Antibody Fv designs against the bacterial ribosomal silencing factor RsfS

Target RsfS (residues written without a prefix): MFLNENSLVIAKIAAAAAEDKKAKDTVILNLSKLTLIADYFVITSGDSEPQLKAISNFIMRKLKENKIRLLHYEGKPETGWILLDYGNVIVHIFSKEKRDFYDLEYIWQEAKKIRLLKRKKILKEGKQ

Starting Fv (heavy chain H: and light chain L:, each numbered sequentially): VH: EVTLKESGPALVKPTQTLTLTCTFSGFSLGFGGLILGWIRQPPGKALEWLANILYGEPKHYNPSLKNRLTISKDTSKNQVVLTMTNMDPVDTATYYCARESPVGINVWGQGTMVTVSS VL: DIQMTQSPSSLSASVGDRVTITCLASEDISKDLAWYQQKPGKAPKLLIYAAKSLESGVPSRFSGSGSGTDYTLTISSLQPEDFATYYCQQSRRLPQTFGGGTKVEIK

Computed backbone of the complex, before any changes:
Amino acid sequence: MFLNENSLVIAKIAAAAAEDKKAKDTVILNLSKLTLIADYFVITSGDSEPQLKAISNFIMRKLKENKIRLLHYEGKPETGWILLDYGNVIVHIFSKEKRDFYDLEYIWQEAKKIRLLKRKKILKEGKQ
Amino acid sequence: EVTLKESGPALVKPTQTLTLTCTFSGFSLGFGGLILGWIRQPPGKALEWLANILYGEPKHYNPSLKNRLTISKDTSKNQVVLTMTNMDPVDTATYYCARESPVGINVWGQGTMVTVSS
Amino acid sequence: DIQMTQSPSSLSASVGDRVTITCLASEDISKDLAWYQQKPGKAPKLLIYAAKSLESGVPSRFSGSGSGTDYTLTISSLQPEDFATYYCQQSRRLPQTFGGGTKVEIK
Repeated sequence: MFLNENSLVIAKIAAAAAEDKKAKDTVILNLSKLTLIADYFVITSGDSEPQLKAISNFIMRKLKENKIRLLHYEGKPETGWILLDYGNVIVHIFSKEKRDFYDLEYIWQEAKKIRLLKRKKILKEGKQ
Repeated sequence: EVTLKESGPALVKPTQTLTLTCTFSGFSLGFGGLILGWIRQPPGKALEWLANILYGEPKHYNPSLKNRLTISKDTSKNQVVLTMTNMDPVDTATYYCARESPVGINVWGQGTMVTVSS
Repeated sequence: DIQMTQSPSSLSASVGDRVTITCLASEDISKDLAWYQQKPGKAPKLLIYAAKSLESGVPSRFSGSGSGTDYTLTISSLQPEDFATYYCQQSRRLPQTFGGGTKVEIK
């Protein structure tokens, strides 16, 4: 049985992979005290169908490299919503239009948002 | 593997309030984007979307019916509840619970027939 | 609300015929359109999403096309099991709305 801390690591890997593919507005929501569906959502967006595909593929590659198996895949780039189910972590990759339509961030506005510390920001601040 | 089952009365008198319950199961599939909704179909007529509930509290209602509809969830029982006030014979329909997914409405309950008559 | 006008309301065709059903949206829905098949006494079944993408398990004789406000479902060679009512549905704006349906009857 995986611990909540293990789920957070999965969420952070997914968020970092999305940022590496220039995804927009990536957020991690802690849902563990709000629902039984998942511990974390990772929500991000892309500007085009090819970018949505690239984001999803890269997230799946990075998690596979860390031996985290994908349990379920739903959606397509052309629908503007791709869902990657990793059990206690669910990744949502949206077009901007579909992100606004479903507005999962409003639904979960009471969830704590976890900020990903970017390598670029760390390098600027701590140099070496 | 996801299943949806509607329950509620088969017969309601005019002016009464209808309460329908949708019980869902199948968490082995990805439900991180679980959006459950209600759609009705009068006998021999087209489908009409009524409401959905996204995780938490946000709810959307068909504006033509919004002052009559309330959708809520009971997380302890894996249930979504639809309440519709002031029922009228024109509300006679099969009521479906349905899952709205990234590719469309891809999981439907079997439906429950509700007849509104004196 | 976005109104979906579906035509024809019914049609009769023979096995092997090419069948075309149209759906007109009252405003641009940018391919946010699905097609459903419903057989008597059963819940609807998703056939096509995003205007042209086939749902898993749907035979390749079904195809969707269109953009903007005009959309089409085509059955290239009608089979006996295709006797059903077909609905289009838009998901561009709430409330989501369905077309009036097209009943396909086998001659």

All structures and binding effects described here are computed, and none is measured.

1. Problem: H:E57, in CDR-H2, has no consistent contact with the target. What does H:E57I do to the starting design? Solution: Predicted binding is much stronger, and this design becomes the running best. H:I57 rests against target I107, H:L29 meets I37, and H:K59 hydrogen-bonds to the backbone of Y102. A hydrocarbon side chain probably suits the nonpolar I107 better than a carboxylate does.

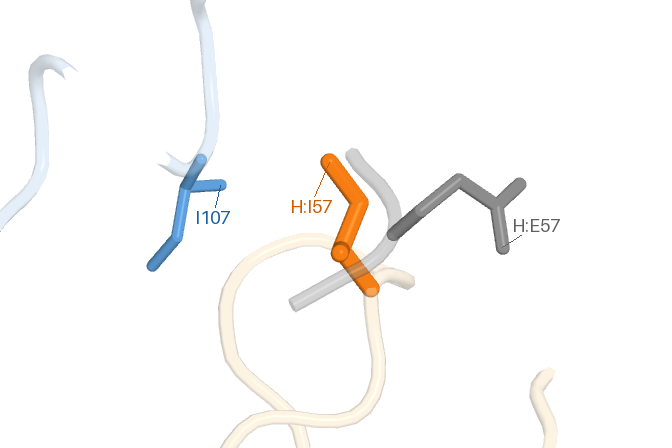
H:E57I beside target I107, with the old side chain gray, the new one orange and the target blue. Each close-up shows one of several predicted models, with close polar atoms joined by dashes; some don't hold up in repeat predictions, and the text doesn't count them.

2. Problem: H:V103, in CDR-H3, lies against target G75. How does H:V103T fare? Solution: Predicted binding is about the same, so the running best stands. Threonine keeps the G75 contact, though H:L29 leaves I37. Its shape resembles valine's, which may explain why the added hydroxyl is tolerated.

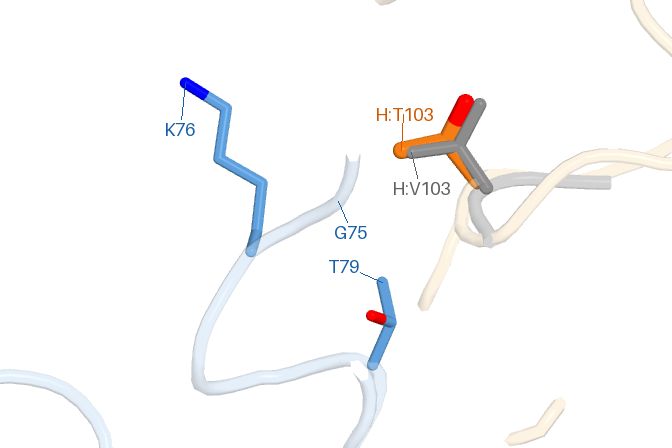
H:V103T with target G75, K76 and T79.

3. Problem: H:P102, in CDR-H3, nestles against target E74, G75 and W81, and its backbone hydrogen-bonds to T79. What follows from H:P102V? Solution: The design is predicted to bind far more weakly than the running best and is dropped. Valine touches the same three residues, but its backbone bonds to E74 instead of T79, and H:V103 loses G75. Proline's ring probably holds the loop in a shape that fits this surface.

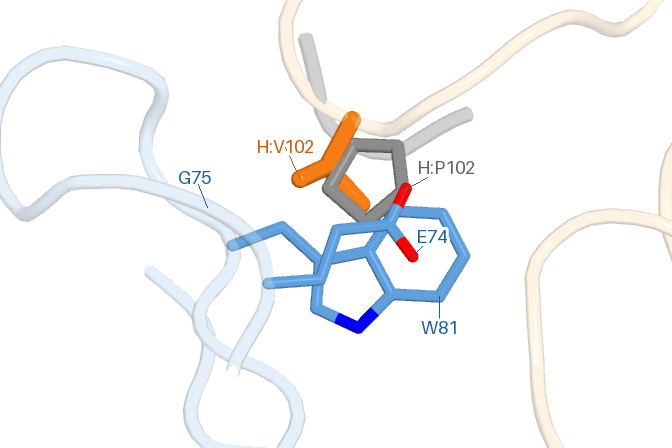
H:P102V with target E74, G75 and W81.

4. Problem: H:V103I adds a carbon to the CDR-H3 valine that touches target G75. Does it matter? Solution: The design is roughly level with the running best in silico and is not kept. Isoleucine still contacts only G75, and H:L29 parts from I37. The extra bulk appears to find nothing more to cover.

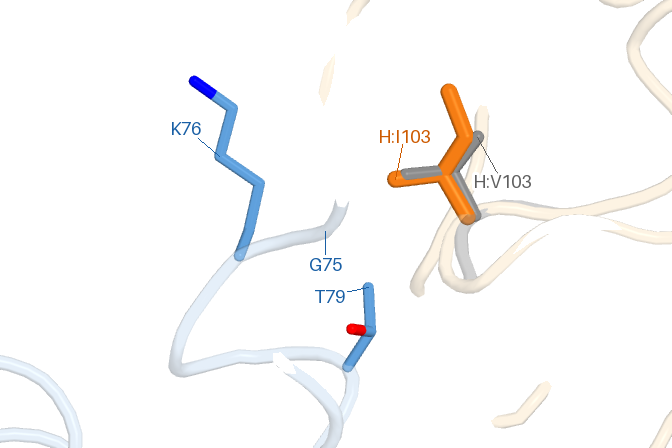
H:V103I with target G75, K76 and T79.

5. Problem: L:R92, in CDR-L3, leans on target E97. What is the effect of L:R92Y? Solution: This design underperforms the running best in silico, so arginine stays. Tyrosine also touches E97, but H:L29 loses I37, H:L54 loses I107 and H:Y55 loses L104. Removing a positive charge beside the acidic E97 is a plausible cause.

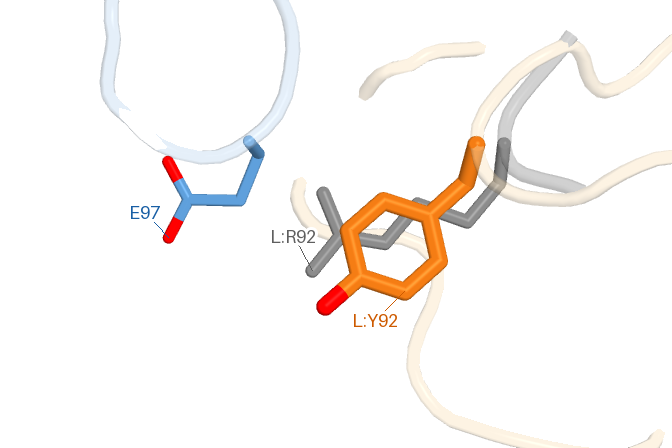
L:R92Y beside target E97.

6. Problem: In the running best, H:P58 of CDR-H2 makes no lasting target contact. What happens with H:P58A? Solution: The design is predicted to bind more tightly and becomes the running best, carrying H:E57I with it. Alanine reaches target I107, although H:L29 loses I37 and H:K59 loses its bond to Y102. Without the proline, the backbone may settle more easily against I107.

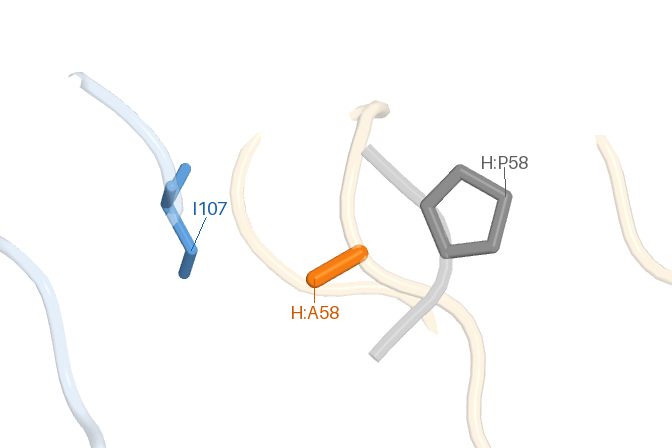
H:P58A beside target I107.

7. Problem: H:L29, in CDR-H1, now lacks a regular partner, while H:P102 touches target E74, G75 and W81 and bonds to T79. How do H:L29Q and H:P102F do together? Solution: Predicted binding is far weaker than for the running best, and neither mutation is kept. Glutamine finds no partner either. Phenylalanine retains proline's contacts and adds L83, H:L54 gains Y102 and H:V103 gains T79, but H:Y55 loses W108. The contacts do not explain so large a drop. Losing proline is the likely cost, given design 3, though the two mutations are not separated here.

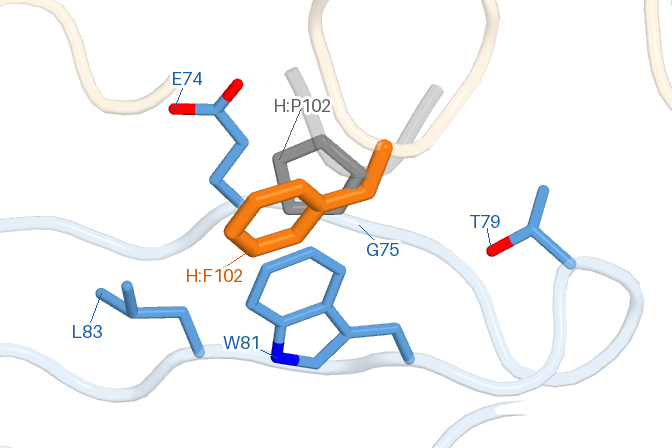
H:P102F with target E74, G75, T79, W81 and L83.

8. Problem: H:G32, in CDR-H1, only grazes target I37, L83, I90 and H92. What comes of H:G32S? Solution: Predicted binding hardly changes, and the running best keeps glycine. Serine merely brushes L83 and D85, so its hydroxyl seems to add nothing useful.

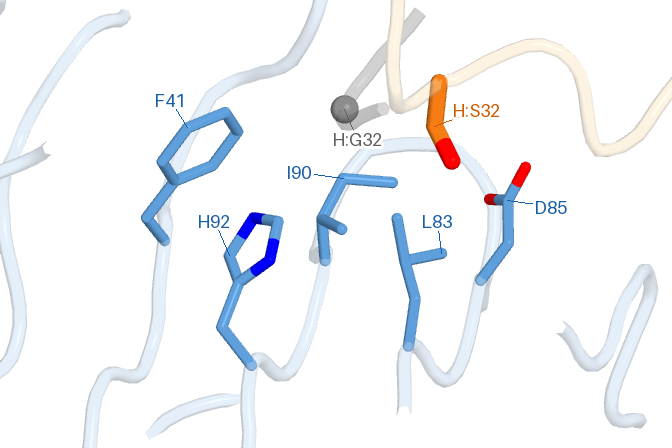
H:G32S with target F41, L83, D85, I90 and H92.

9. Problem: H:G33, in CDR-H1, lightly touches target W81 and L83, and H:P102 sits on E74, G75 and W81 while bonding to T79. What do H:G33I and H:P102H do as a pair? Solution: The design is predicted to bind much worse than the running best, and both are discarded. Isoleucine contacts E74 and W81, with a backbone hydrogen bond to E74. Histidine touches E74, G75, T79 and W81 and bonds to the backbones of G75 and K76, while H:V103 loses G75. The new bonds may not make up for proline's shape, although H:G33I could share the blame.

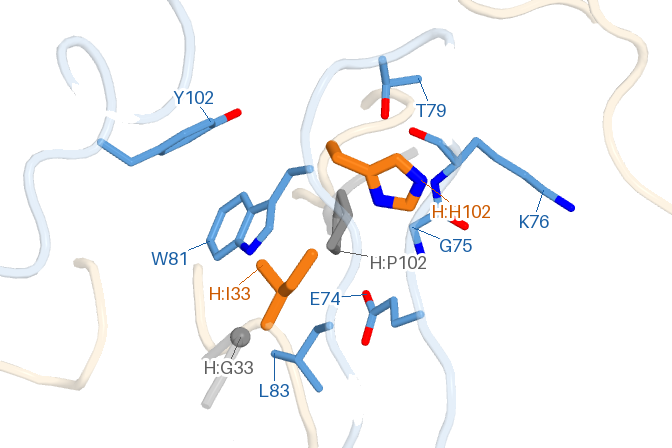
H:P102H and H:G33I with target E74, G75, K76, T79, W81, L83 and Y102.

10. Problem: H:N106, in CDR-H3, is only just in reach of target E74. How does H:N106Y compare with the running best? Solution: It underperforms by a wide margin in silico and is set aside. Tyrosine's contact with E74 is also marginal, while H:I35 loses Y102 and H:P102 loses its backbone bond to T79. The large ring may push the loop out of position.

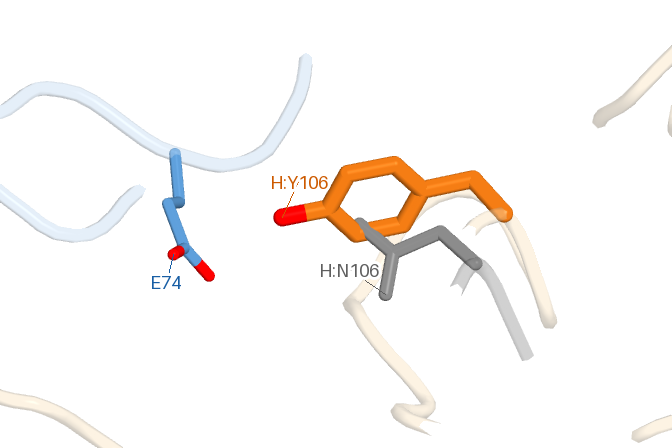
H:N106Y beside target E74.

11. Problem: The framework residue L:Y49 lies against target K76 and T79. What does L:Y49W bring? Solution: Predicted binding is much weaker, so the running best retains tyrosine. Tryptophan touches the same pair, but the hydrogen bond from L:S53 to E78 disappears. The bulkier ring perhaps disturbs the fit of its neighbours.

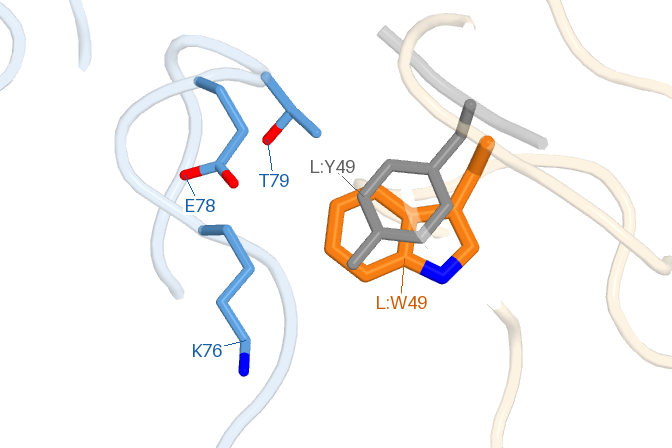
L:Y49W with target K76, E78 and T79.

12. Problem: H:G32 skims target I37, L83, I90 and H92. What is the result of H:G32V? Solution: The design is predicted to bind about as well as the running best, which stays unchanged. Valine makes firmer contact with I37 and I90. With glycine, serine and valine all comparable, this CDR-H1 position appears to contribute little.

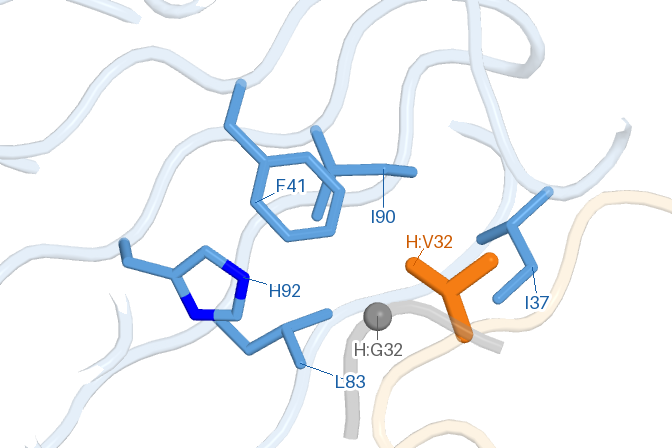
H:G32V with target I37, F41, L83, I90 and H92.

13. Problem: H:F31, in CDR-H1, now makes only glancing contact with target I37, and H:V103 touches G75. What if H:F31I and H:V103T are combined? Solution: The design outperforms the running best in silico and replaces it, with both mutations kept. Isoleucine fits against H72, L83 and D85, and threonine stays on G75. H:L34 gains W81 and L83 and H:L54 gains L104, while H:I35 loses Y102. Since H:V103T alone is neutral in design 2, on an earlier background, H:F31I probably supplies the gain. Its smaller, branched side chain may let CDR-H1 sit closer to the target's strands.

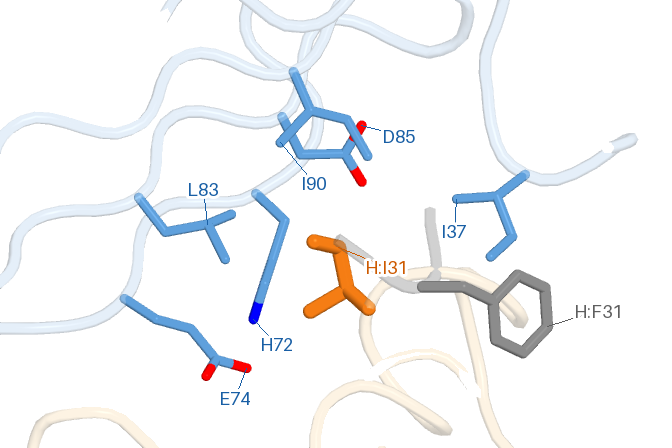
H:F31I with target I37, H72, E74, L83, D85 and I90.

14. Problem: H:S28, in CDR-H1, hydrogen-bonds to target D85. How does H:S28Y turn out? Solution: Predicted binding is essentially unchanged, and the running best keeps serine. Tyrosine rests on D85 without the hydrogen bond, and L:R92 loses its salt bridge to E97. Contact from the ring may offset those losses.

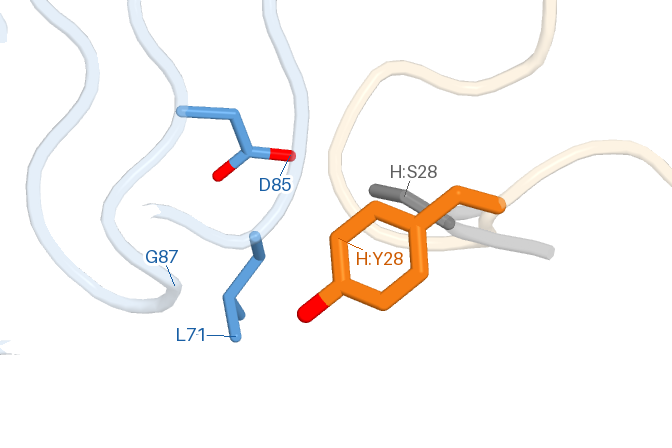
H:S28Y with target L71, D85 and G87.

15. Problem: In the running best, L:R92 forms a salt bridge with target E97. What does L:R92I do? Solution: The design is predicted to bind far more weakly and is not carried forward. Isoleucine only brushes F101. H:L34 loses W81 and L83 and H:L54 loses L104, though H:I35 regains Y102. As with tyrosine at this position, losing the positive charge near E97 is the likely cause.

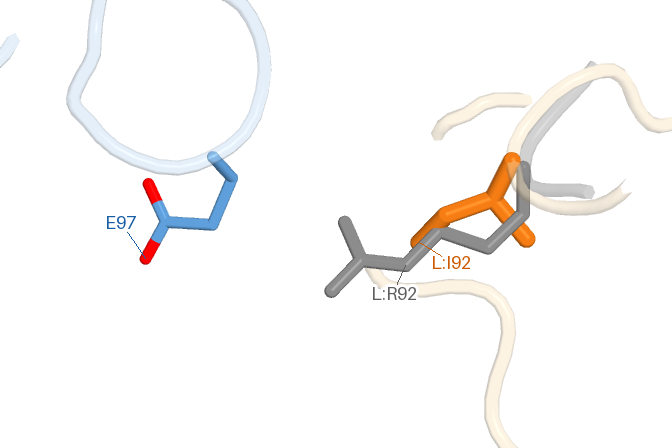
L:R92I beside target E97.

The best overall is design 13, which carries H:F31I, H:E57I, H:P58A and H:V103T. It is predicted to bind much more tightly than the start, and its interface is modelled with confidence.

Its sequence: VH: EVTLKESGPALVKPTQTLTLTCTFSGFSLGIGGLILGWIRQPPGKALEWLANILYGIAKHYNPSLKNRLTISKDTSKNQVVLTMTNMDPVDTATYYCARESPTGINVWGQGTMVTVSS VL: DIQMTQSPSSLSASVGDRVTITCLASEDISKDLAWYQQKPGKAPKLLIYAAKSLESGVPSRFSGSGSGTDYTLTISSLQPEDFATYYCQQSRRLPQTFGGGTKVEIK

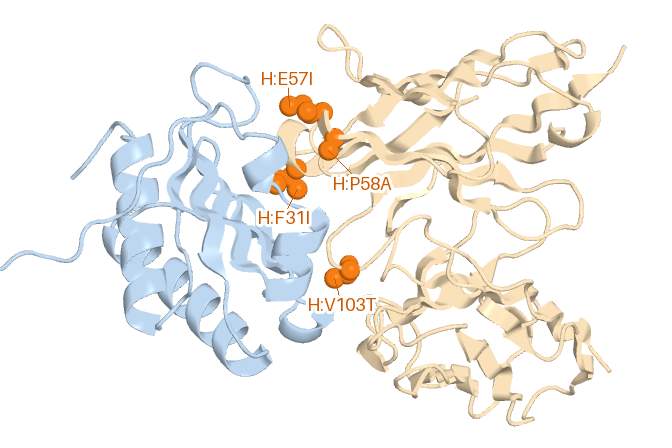
The whole final complex, with the target pale blue, the binder pale orange and the side chains that differ from the start as orange spheres.

What does RsfS want from a binder? The predictions favor nonpolar side chains around target I107, supplied by H:L54, H:I57 and H:A58, with the aromatic H:Y55 spanning I37, F41, H92, L104 and W108. Over the target's strands they favor aliphatic residues: H:I31 on H72, L83 and D85, and H:L34 and H:I35 on W81. In CDR-H3 they favor proline at H:102, against E74, G75 and W81. Charged target residues are met by opposite charges, with H:R99 at E74, L:D32 at K98 and L:R92 at E97, while L:Y49 covers K76 and T79 and L:S53 bonds to E78.

The predictions disfavor replacing H:P102, removing the charge at L:92, putting glutamate at H:57, and adding bulk through H:N106Y or L:Y49W. H:28, H:32 and H:103 tolerate the mutations tried, with no clear benefit from any of them alone. Extra contacts do not by themselves mean stronger predicted binding.